Client: The target is an HPt domain-containing protein from Robiginitomaculaceae: MNTQAIDFEHLNTYLGGEVSLIAEVFGLFKNQVEMWSKMMNADADDDSWASVMHSLKGSARAVGAARLAGLCAHGEELVGASNSPIRRAAHIDEIRFEIDRALIEIGRWEYRQTLASMRSGA

My starting binder is a nanobody, numbered sequentially along its chain: QVQLQESGGGLVQAGGSLRLSCVASGRTLINANDVWFRQAPGKERKFVAAIILGETFYAESVKGRFTISRDNAKNTVHLQMNSLKPEDTAVYYCHSLDLDTGEEYWGKGTQVTVSS

Structure prediction before any mutation:
Amino acid sequence: MNTQAIDFEHLNTYLGGEVSLIAEVFGLFKNQVEMWSKMMNADADDDSWASVMHSLKGSARAVGAARLAGLCAHGEELVGASNSPIRRAAHIDEIRFEIDRALIEIGRWEYRQTLASMRSGA
Amino acid sequence: QVQLQESGGGLVQAGGSLRLSCVASGRTLINANDVWFRQAPGKERKFVAAIILGETFYAESVKGRFTISRDNAKNTVHLQMNSLKPEDTAVYYCHSLDLDTGEEYWGKGTQVTVSS
């Protein structure tokens, strides 16, 4: 079982192995999670909470971050009778941890592409 | 159960234009990433154009000539192909990743042939 935050193999297949495209998609992901991370609020009304979880879920799927997407899907369910600020706060902590894992792996991938470019005589 | 069907392919002379459509049936794919690939005979499938998280992306070989767009009312993704060249000859496939479910779908392909 792959325990990486980003499914790079699937992402390469999905985006045709185009390194520059993957880099742009990662840039888009970083901007998206930065924005939605700031909007996570355990005390938000149900519509606002669910909208943020839904948006993060989509961003996660776009880069092959299956665990992050799963956390966000579960977060969408913390509404109505299941709305609990304590549970939401704990869930925010899990989501932030998984975002950080994804960002670290993306950064490592980006660094490797930079090294590969320098070695190929760029 | 979602099914994708491409249309709009055909034979066109170099310099001409074609508009491909990819229609999703079964259910509406509103929140999706959409990608066009193409595959020439004996070659690997290659990325052409995409809408990912609402942003458009293009392979370098088609930038400025092709435009991808989505019509949500018709549940359709389009690829407008202008200034066609013989090297654009391929079977064109659409692919969608449903961001709500994580499910992926492929079309059956449509042939584009560009004669000199």

How does it sit?

Consultant: It lies against a largely helical surface. CDR1 and CDR3 meet target Tyr14, CDR2 covers the patch around target Val25 and Leu28, and CDR3 also reaches target His10 and Arg61. All structures and binding effects here are computed, not measured, and may be mistaken.

Client: The first step combines N33H and D98E. Binder Asn33 hydrogen-bonds to and packs against target Tyr14, while Asp98 grazes target Arg61. Is the pair predicted to be neutral?

Consultant: No, it's predicted to be highly detrimental, and no reliable pose emerges. Histidine may crowd the tyrosine, but either substitution could be responsible.

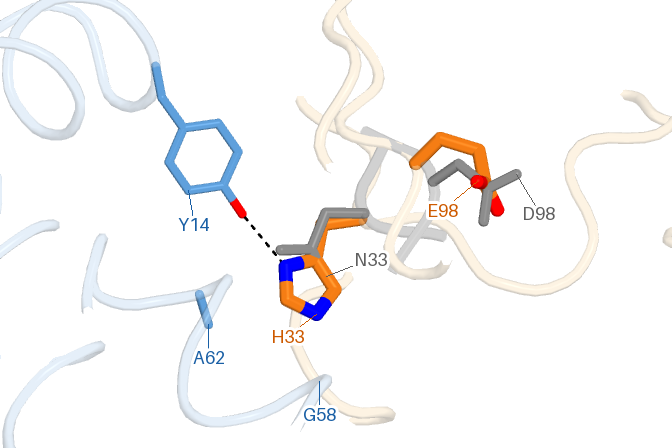
N33H and D98E near target Tyr14, Gly58 and Ala62, with old side chains gray, new ones orange and target residues blue. The close-ups each come from a single predicted structure, whose polar contacts are dashed; only those that persist from model to model count as bonds in the text.

Client: Binder Thr101 only brushes target Arg61. With T101N, does the modelled binder become less sticky?

Consultant: No, it's about equally sticky in the model. Asparagine brushes the same arginine, so this position probably contributes little.

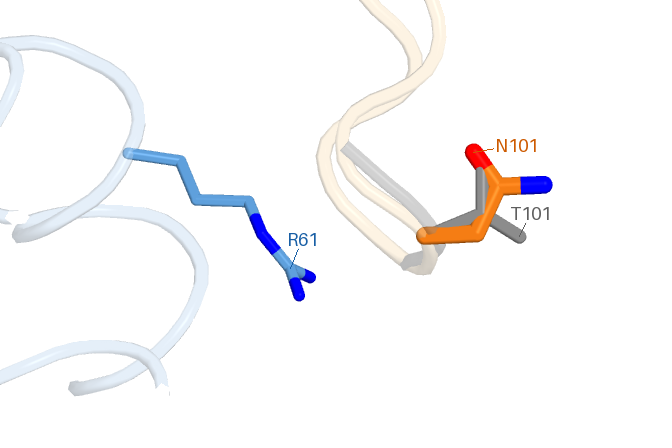
T101N beside target Arg61.

Client: Binder Leu53 rests on target Leu28, Ser59 and Ala62, and Asp98 skims target Arg61. Does L53T with D98Y weaken predicted binding?

Consultant: Yes, greatly, leaving no dependable pose. Threonine may be too short and polar to replace leucine, though the new tyrosine could also be at fault.

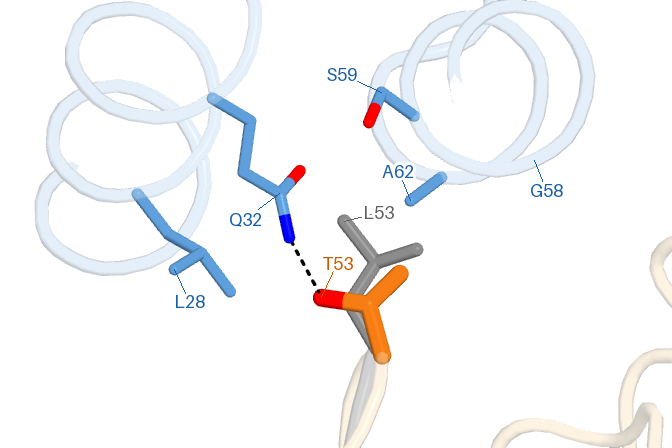
L53T with target Leu28, Gln32, Gly58, Ser59 and Ala62.

Client: Binder Leu99 lies against target Gly58, Arg61 and Ala62, its backbone hydrogen-bonding to that arginine. Does L99T leave the target bound more firmly than the running best does?

Consultant: No, about as firmly, by prediction. Threonine keeps those contacts, while binder Asn33 shifts its hydrogen bond from target Tyr14 to the Ala62 backbone. A large side chain seems unnecessary at 99. The starting design remains the running best.

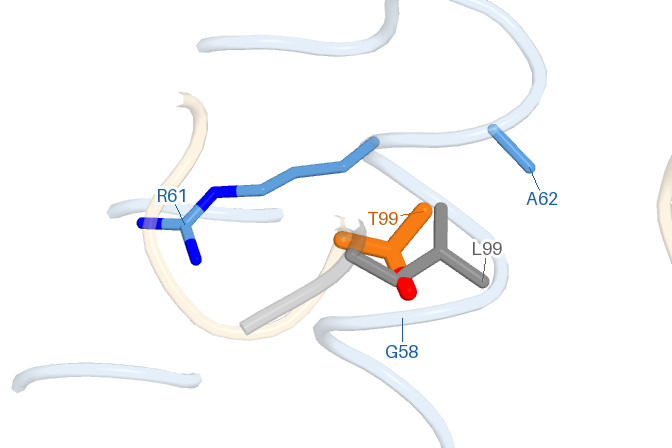
L99T against target Gly58, Arg61 and Ala62.

Client: Binder Gly102 is just within reach of target Arg61, and Glu104 hydrogen-bonds to and leans on target His10. Could G102D with E104L cost some grip?

Consultant: No, the predicted grip tightens, making this the running best. Asp102 settles against target Arg61 and Leu104 against target Tyr14. Binder Phe37 gains target Leu15 and Gly16, although binder Asp100 loses hydrogen bonds to target His54 and Lys57. Both added nonpolar cover and complementary charge could help.

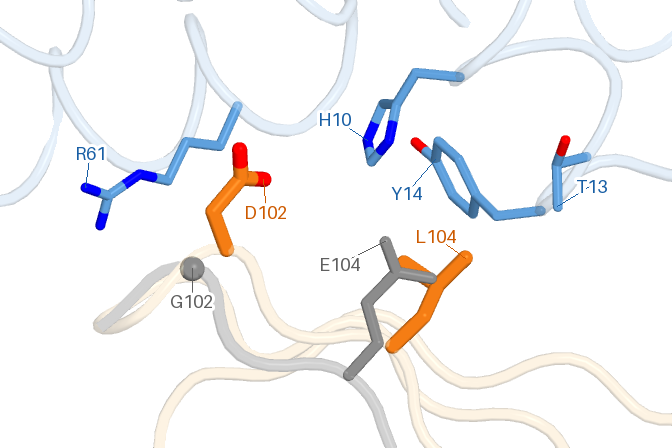
E104L and G102D with target His10, Thr13, Tyr14 and Arg61.

Client: Binder Ile52 sits on target Val25, and Asp100 makes a backbone hydrogen bond with target Arg61. Is I52Y with D100E a neutral change?

Consultant: No, it's expected to be very harmful, and the model finds no convincing pose. Tyrosine may be too large here, but its effect can't be separated from the glutamate's.

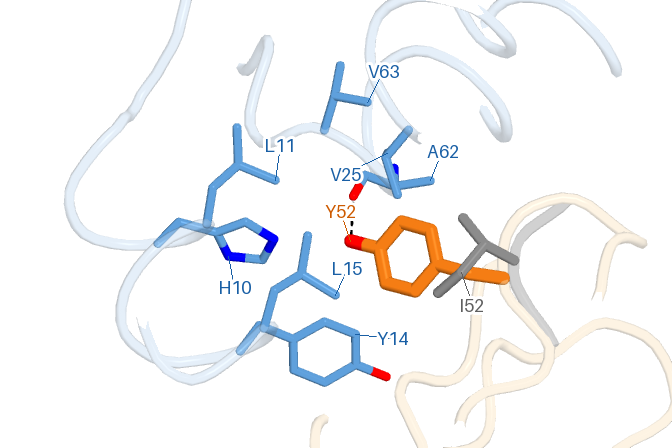
I52Y among target His10, Leu11, Tyr14, Leu15, Val25, Ala62 and Val63.

Client: Now D100E comes with L53F, replacing the binder leucine on target Leu28, Ser59 and Ala62. Is the binder less sticky?

Consultant: Yes, far less sticky in the prediction. Phe53 keeps those neighbours. Glu100 keeps the backbone bond to target Arg61 and hydrogen-bonds to target His54, while binder Asn31 loses its own bond there. These contacts don't explain so large a drop.

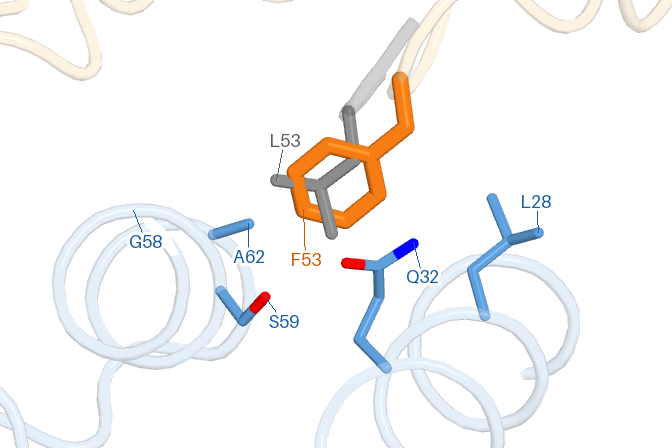
L53F with target Leu28, Gln32, Gly58, Ser59 and Ala62.

Client: Binder Glu55 lies against target Leu28. Does E55F weaken binding?

Consultant: No, it strengthens predicted binding and joins the running best. Phe55 covers the same leucine, and binder Leu53 now also reaches target Gly58. An aromatic ring probably suits this greasy surface better than a carboxylate, which prefers water.

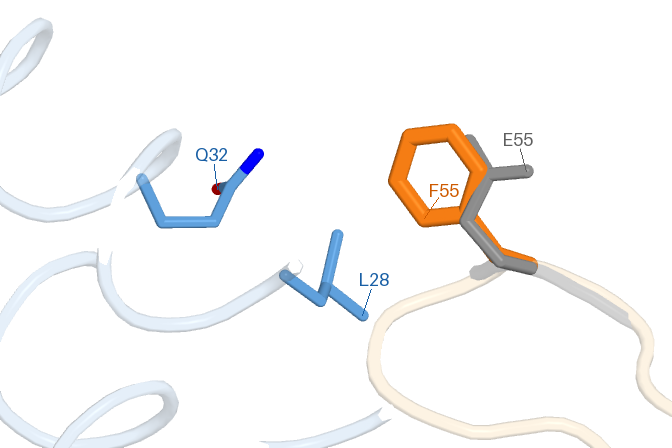
E55F near target Leu28 and Gln32.

Client: Binder Asp34 has no lasting contact with the target. Does D34T hold it more firmly than the running best does?

Consultant: No, the computed hold is about the same, so it isn't kept. Threonine stays clear of the target too. Binder Asn31 loses its bond to target His54, apparently at little cost.

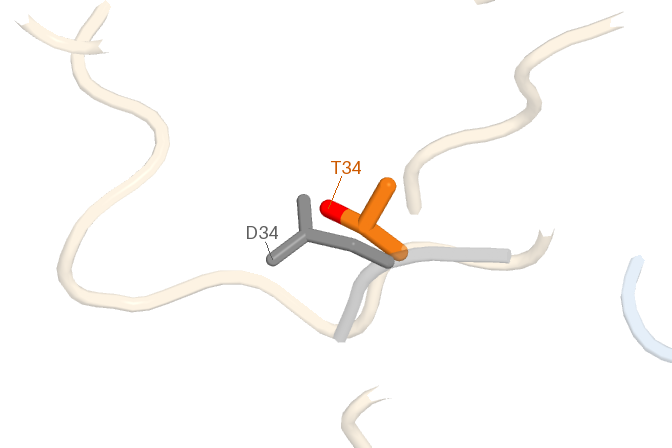
D34T, with no target residue close enough to draw.

Client: Binder Ile52 now touches target Val25 and Leu28, and Leu97 touches target His10 and Tyr14. Could I52V with L97F loosen the grip?

Consultant: Yes, the modelled grip loosens sharply. Val52 keeps only target Val25, while Phe97 adds target Arg61. In the binder framework, Phe37 leaves target Leu15 and Gly16, and Phe47 loses a backbone hydrogen bond with target Glu18. Shrinking one side chain while enlarging another may tilt the binder.

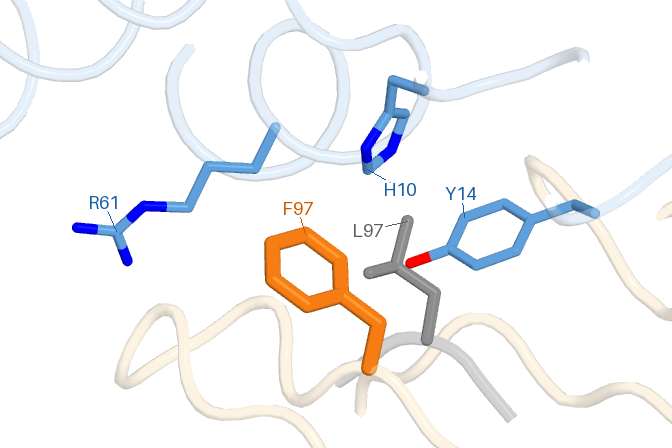
L97F with target His10, Tyr14 and Arg61.

Client: Binder Leu53 nestles among target Leu28, Gly58, Ser59 and Ala62. Is L53G neutral?

Consultant: No, it's predicted to be severely detrimental. Glycine makes no sustained contact there. As the only substitution, it suggests that the leucine is an anchor, filling space between the target's helices.

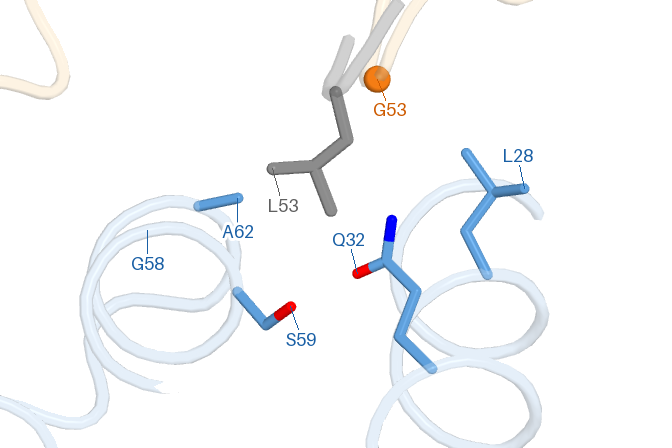
L53G with target Leu28, Gln32, Gly58, Ser59 and Ala62.

Client: Binder Phe55 covers target Leu28, and Leu99 contacts target Gly58 and Arg61. With F55N and L99T, does stickiness fall?

Consultant: Yes, the binder is predicted to be less sticky. Asn55 still meets target Leu28, but binder Ile52 no longer does, and Thr99 retains only the backbone bond to target Arg61. L99T alone was neutral earlier, so losing the ring is the likelier cause.

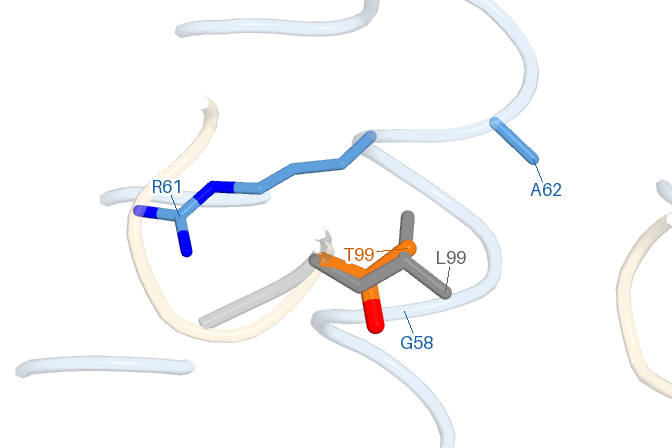
L99T beside target Gly58, Arg61 and Ala62.

Client: Binder Val35 now only grazes target Tyr14 and Leu15. Does V35Y weaken binding?

Consultant: Yes, predicted binding falls a long way. Tyrosine presses on both, but binder Phe37 loses target Leu15, Phe47 its backbone bond with target Glu18, and Ile52 its contact with target Leu28. The bulky ring may wedge the surfaces apart.

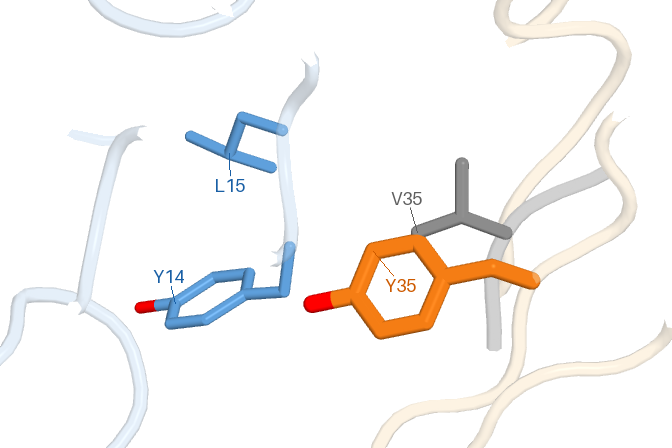
V35Y against target Tyr14 and Leu15.

Client: What about I52N, where the binder's isoleucine meets target Val25 and Leu28? Is the target held more firmly than by the running best?

Consultant: No, much less firmly in the prediction, with no trustworthy pose. Asparagine is not far from isoleucine in size, so the likely trouble is burying a polar amide among nonpolar side chains.

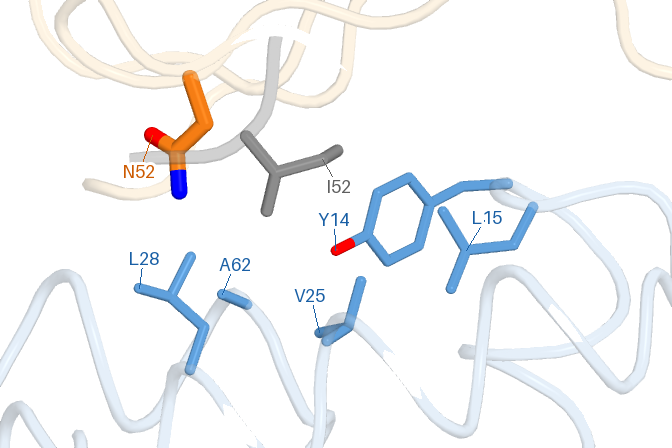
I52N laid onto the earlier design's pose, with target Tyr14, Leu15, Val25, Leu28 and Ala62.

Client: Binder Asn33 now lightly touches target Tyr14 and Ala62, while Leu97 rests on target His10 and Tyr14. Could N33L with L97G cost grip?

Consultant: Yes, a great deal of the expected grip goes. Leu33 meets target Tyr14, but Gly97 holds nothing, and binder Ile52 comes away from target Val25 and Leu28. A gap left at 97 is a plausible cause, though neither substitution is isolated.

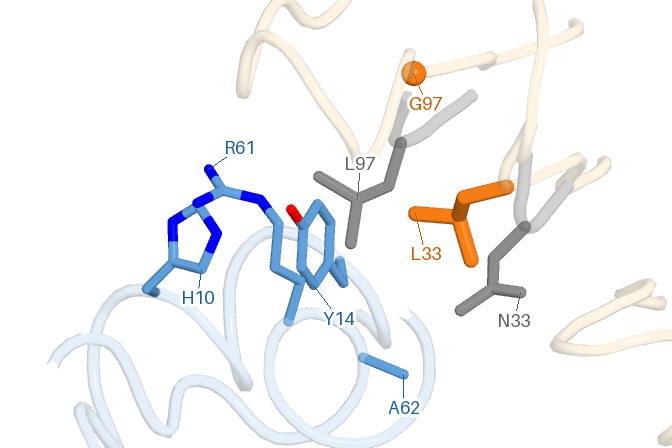
N33L and L97G with target His10, Tyr14, Arg61 and Ala62.

Client: Binder Val35 skims target Tyr14 and Leu15, and Asp102 leans on target Arg61. Is V35L with D102G neutral?

Consultant: No, it's predicted to be beneficial and becomes the running best. Leu35 packs against target Tyr14, while the restored Gly102 just brushes target His10 and Arg61. Leucine may supply reach without tyrosine's bulk. Aspartate looks dispensable, hinting that E104L drove the earlier gain, though neither pair is tested separately.

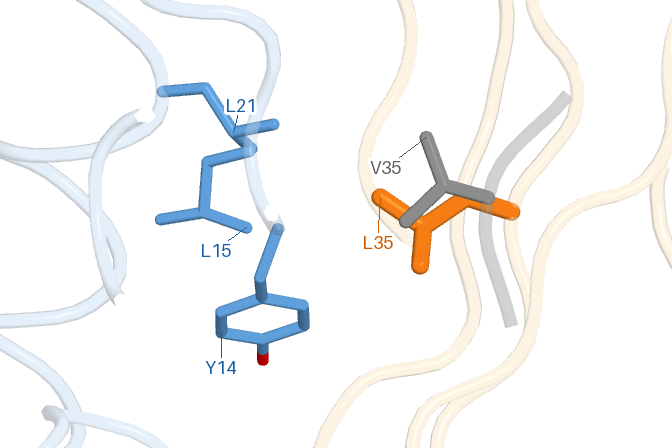
V35L with target Tyr14, Leu15 and Leu21.

Client: Binder Ile52 now rests on target Val25 alone. Does I52W make the binder less sticky?

Consultant: Yes, far less, by prediction. Tryptophan touches target Val25, Leu28, Phe29, Ala62 and Val63, and hydrogen-bonds to target Tyr14 and the Ala62 backbone. Yet binder Leu53 loses target Leu28, and binder Asp100 loses a salt bridge with target Lys57. The large ring probably makes its contacts by displacing better ones.

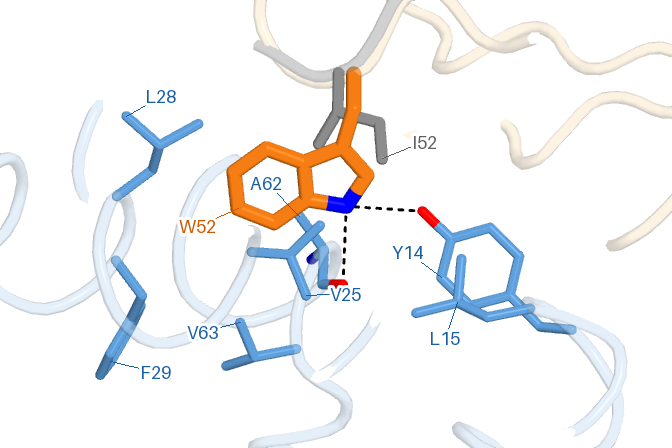
I52W among target Tyr14, Leu15, Val25, Leu28, Phe29, Ala62 and Val63.

Client: Binder Leu53 contacts target Leu28, Gly58, Ser59 and Ala62. Asp100 has that salt bridge and a backbone bond with target Arg61. Does L53F with D100P weaken binding?

Consultant: Yes, the predicted loss is large. Phe53 misses target Gly58. Pro100 meets target His54 and makes a backbone bond with Lys57, but the salt bridge goes, as do the backbone bonds from binder positions 99 and 100 to target Arg61. Proline may distort the loop, or phenylalanine may fit poorly.

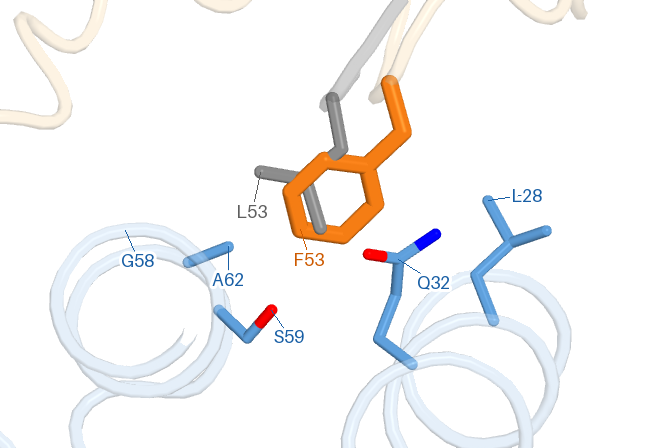
L53F with target Leu28, Gln32, Gly58, Ser59 and Ala62.

Client: Binder Phe55 covers target Leu28, while Leu99 touches target Gly58 and bonds through its backbone to Arg61. Does F55A with L99I bind more firmly than the running best?

Consultant: No, less firmly in the model. Ala55 scarcely reaches target Leu28, whereas Ile99 keeps leucine's contacts and adds packing on target Arg61. That points toward the missing ring, without proving it.

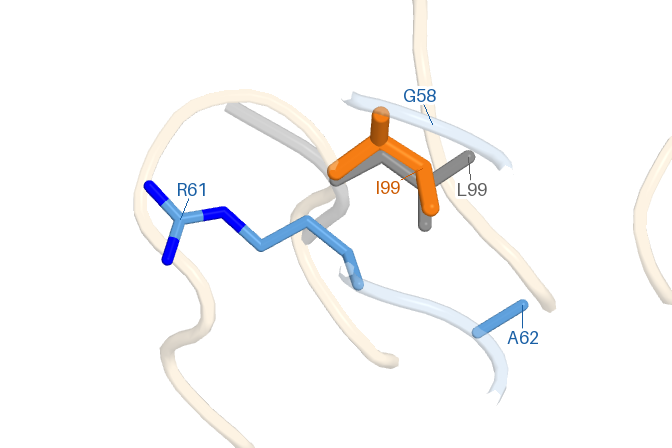
L99I with target Gly58, Arg61 and Ala62.

Client: Which design is best overall?

Consultant: The one carrying V35L, E55F and E104L, which is predicted to bind far better than the start, with a confidently modelled interface: QVQLQESGGGLVQAGGSLRLSCVASGRTLINANDLWFRQAPGKERKFVAAIILGFTFYAESVKGRFTISRDNAKNTVHLQMNSLKPEDTAVYYCHSLDLDTGELYWGKGTQVTVSS

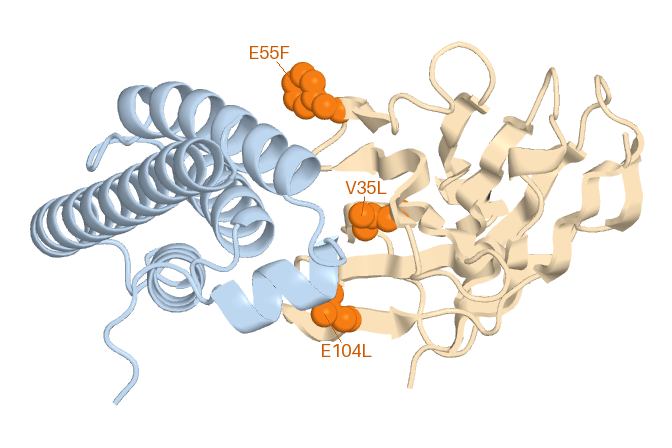
The final complex, with the target pale blue, the binder pale orange and side chains that differ from the start as orange spheres.

Client: So what does this target want from a binder?

Consultant: The predictions favor well-fitted nonpolar cover on two patches. Around target Tyr14, they favor leucines at binder positions 35, 97 and 104, alongside hydrogen bonds from binder Asn33 and His95. Framework Phe37 and Phe47 extend that cover toward target Leu15 and Leu21.

Around target Val25 and Leu28, they favor binder Ile52, Leu53 and an aromatic ring at 55, next to Phe57. At the polar edge, the best design keeps binder Asp100 paired with target Lys57, and backbone bonds from 99 and 100 to target Arg61. Binder positions 34, 99 and 101 tolerate the modest single substitutions tried.

The predictions argue against bulky rings at 35 or 52, a polar side chain at 52, and stripping away the side chain at 53. Substitutions at 33, 97, 98 and 100 fare badly too, but only appear in pairs. Extra contacts are no gain when they dislodge the neighbours.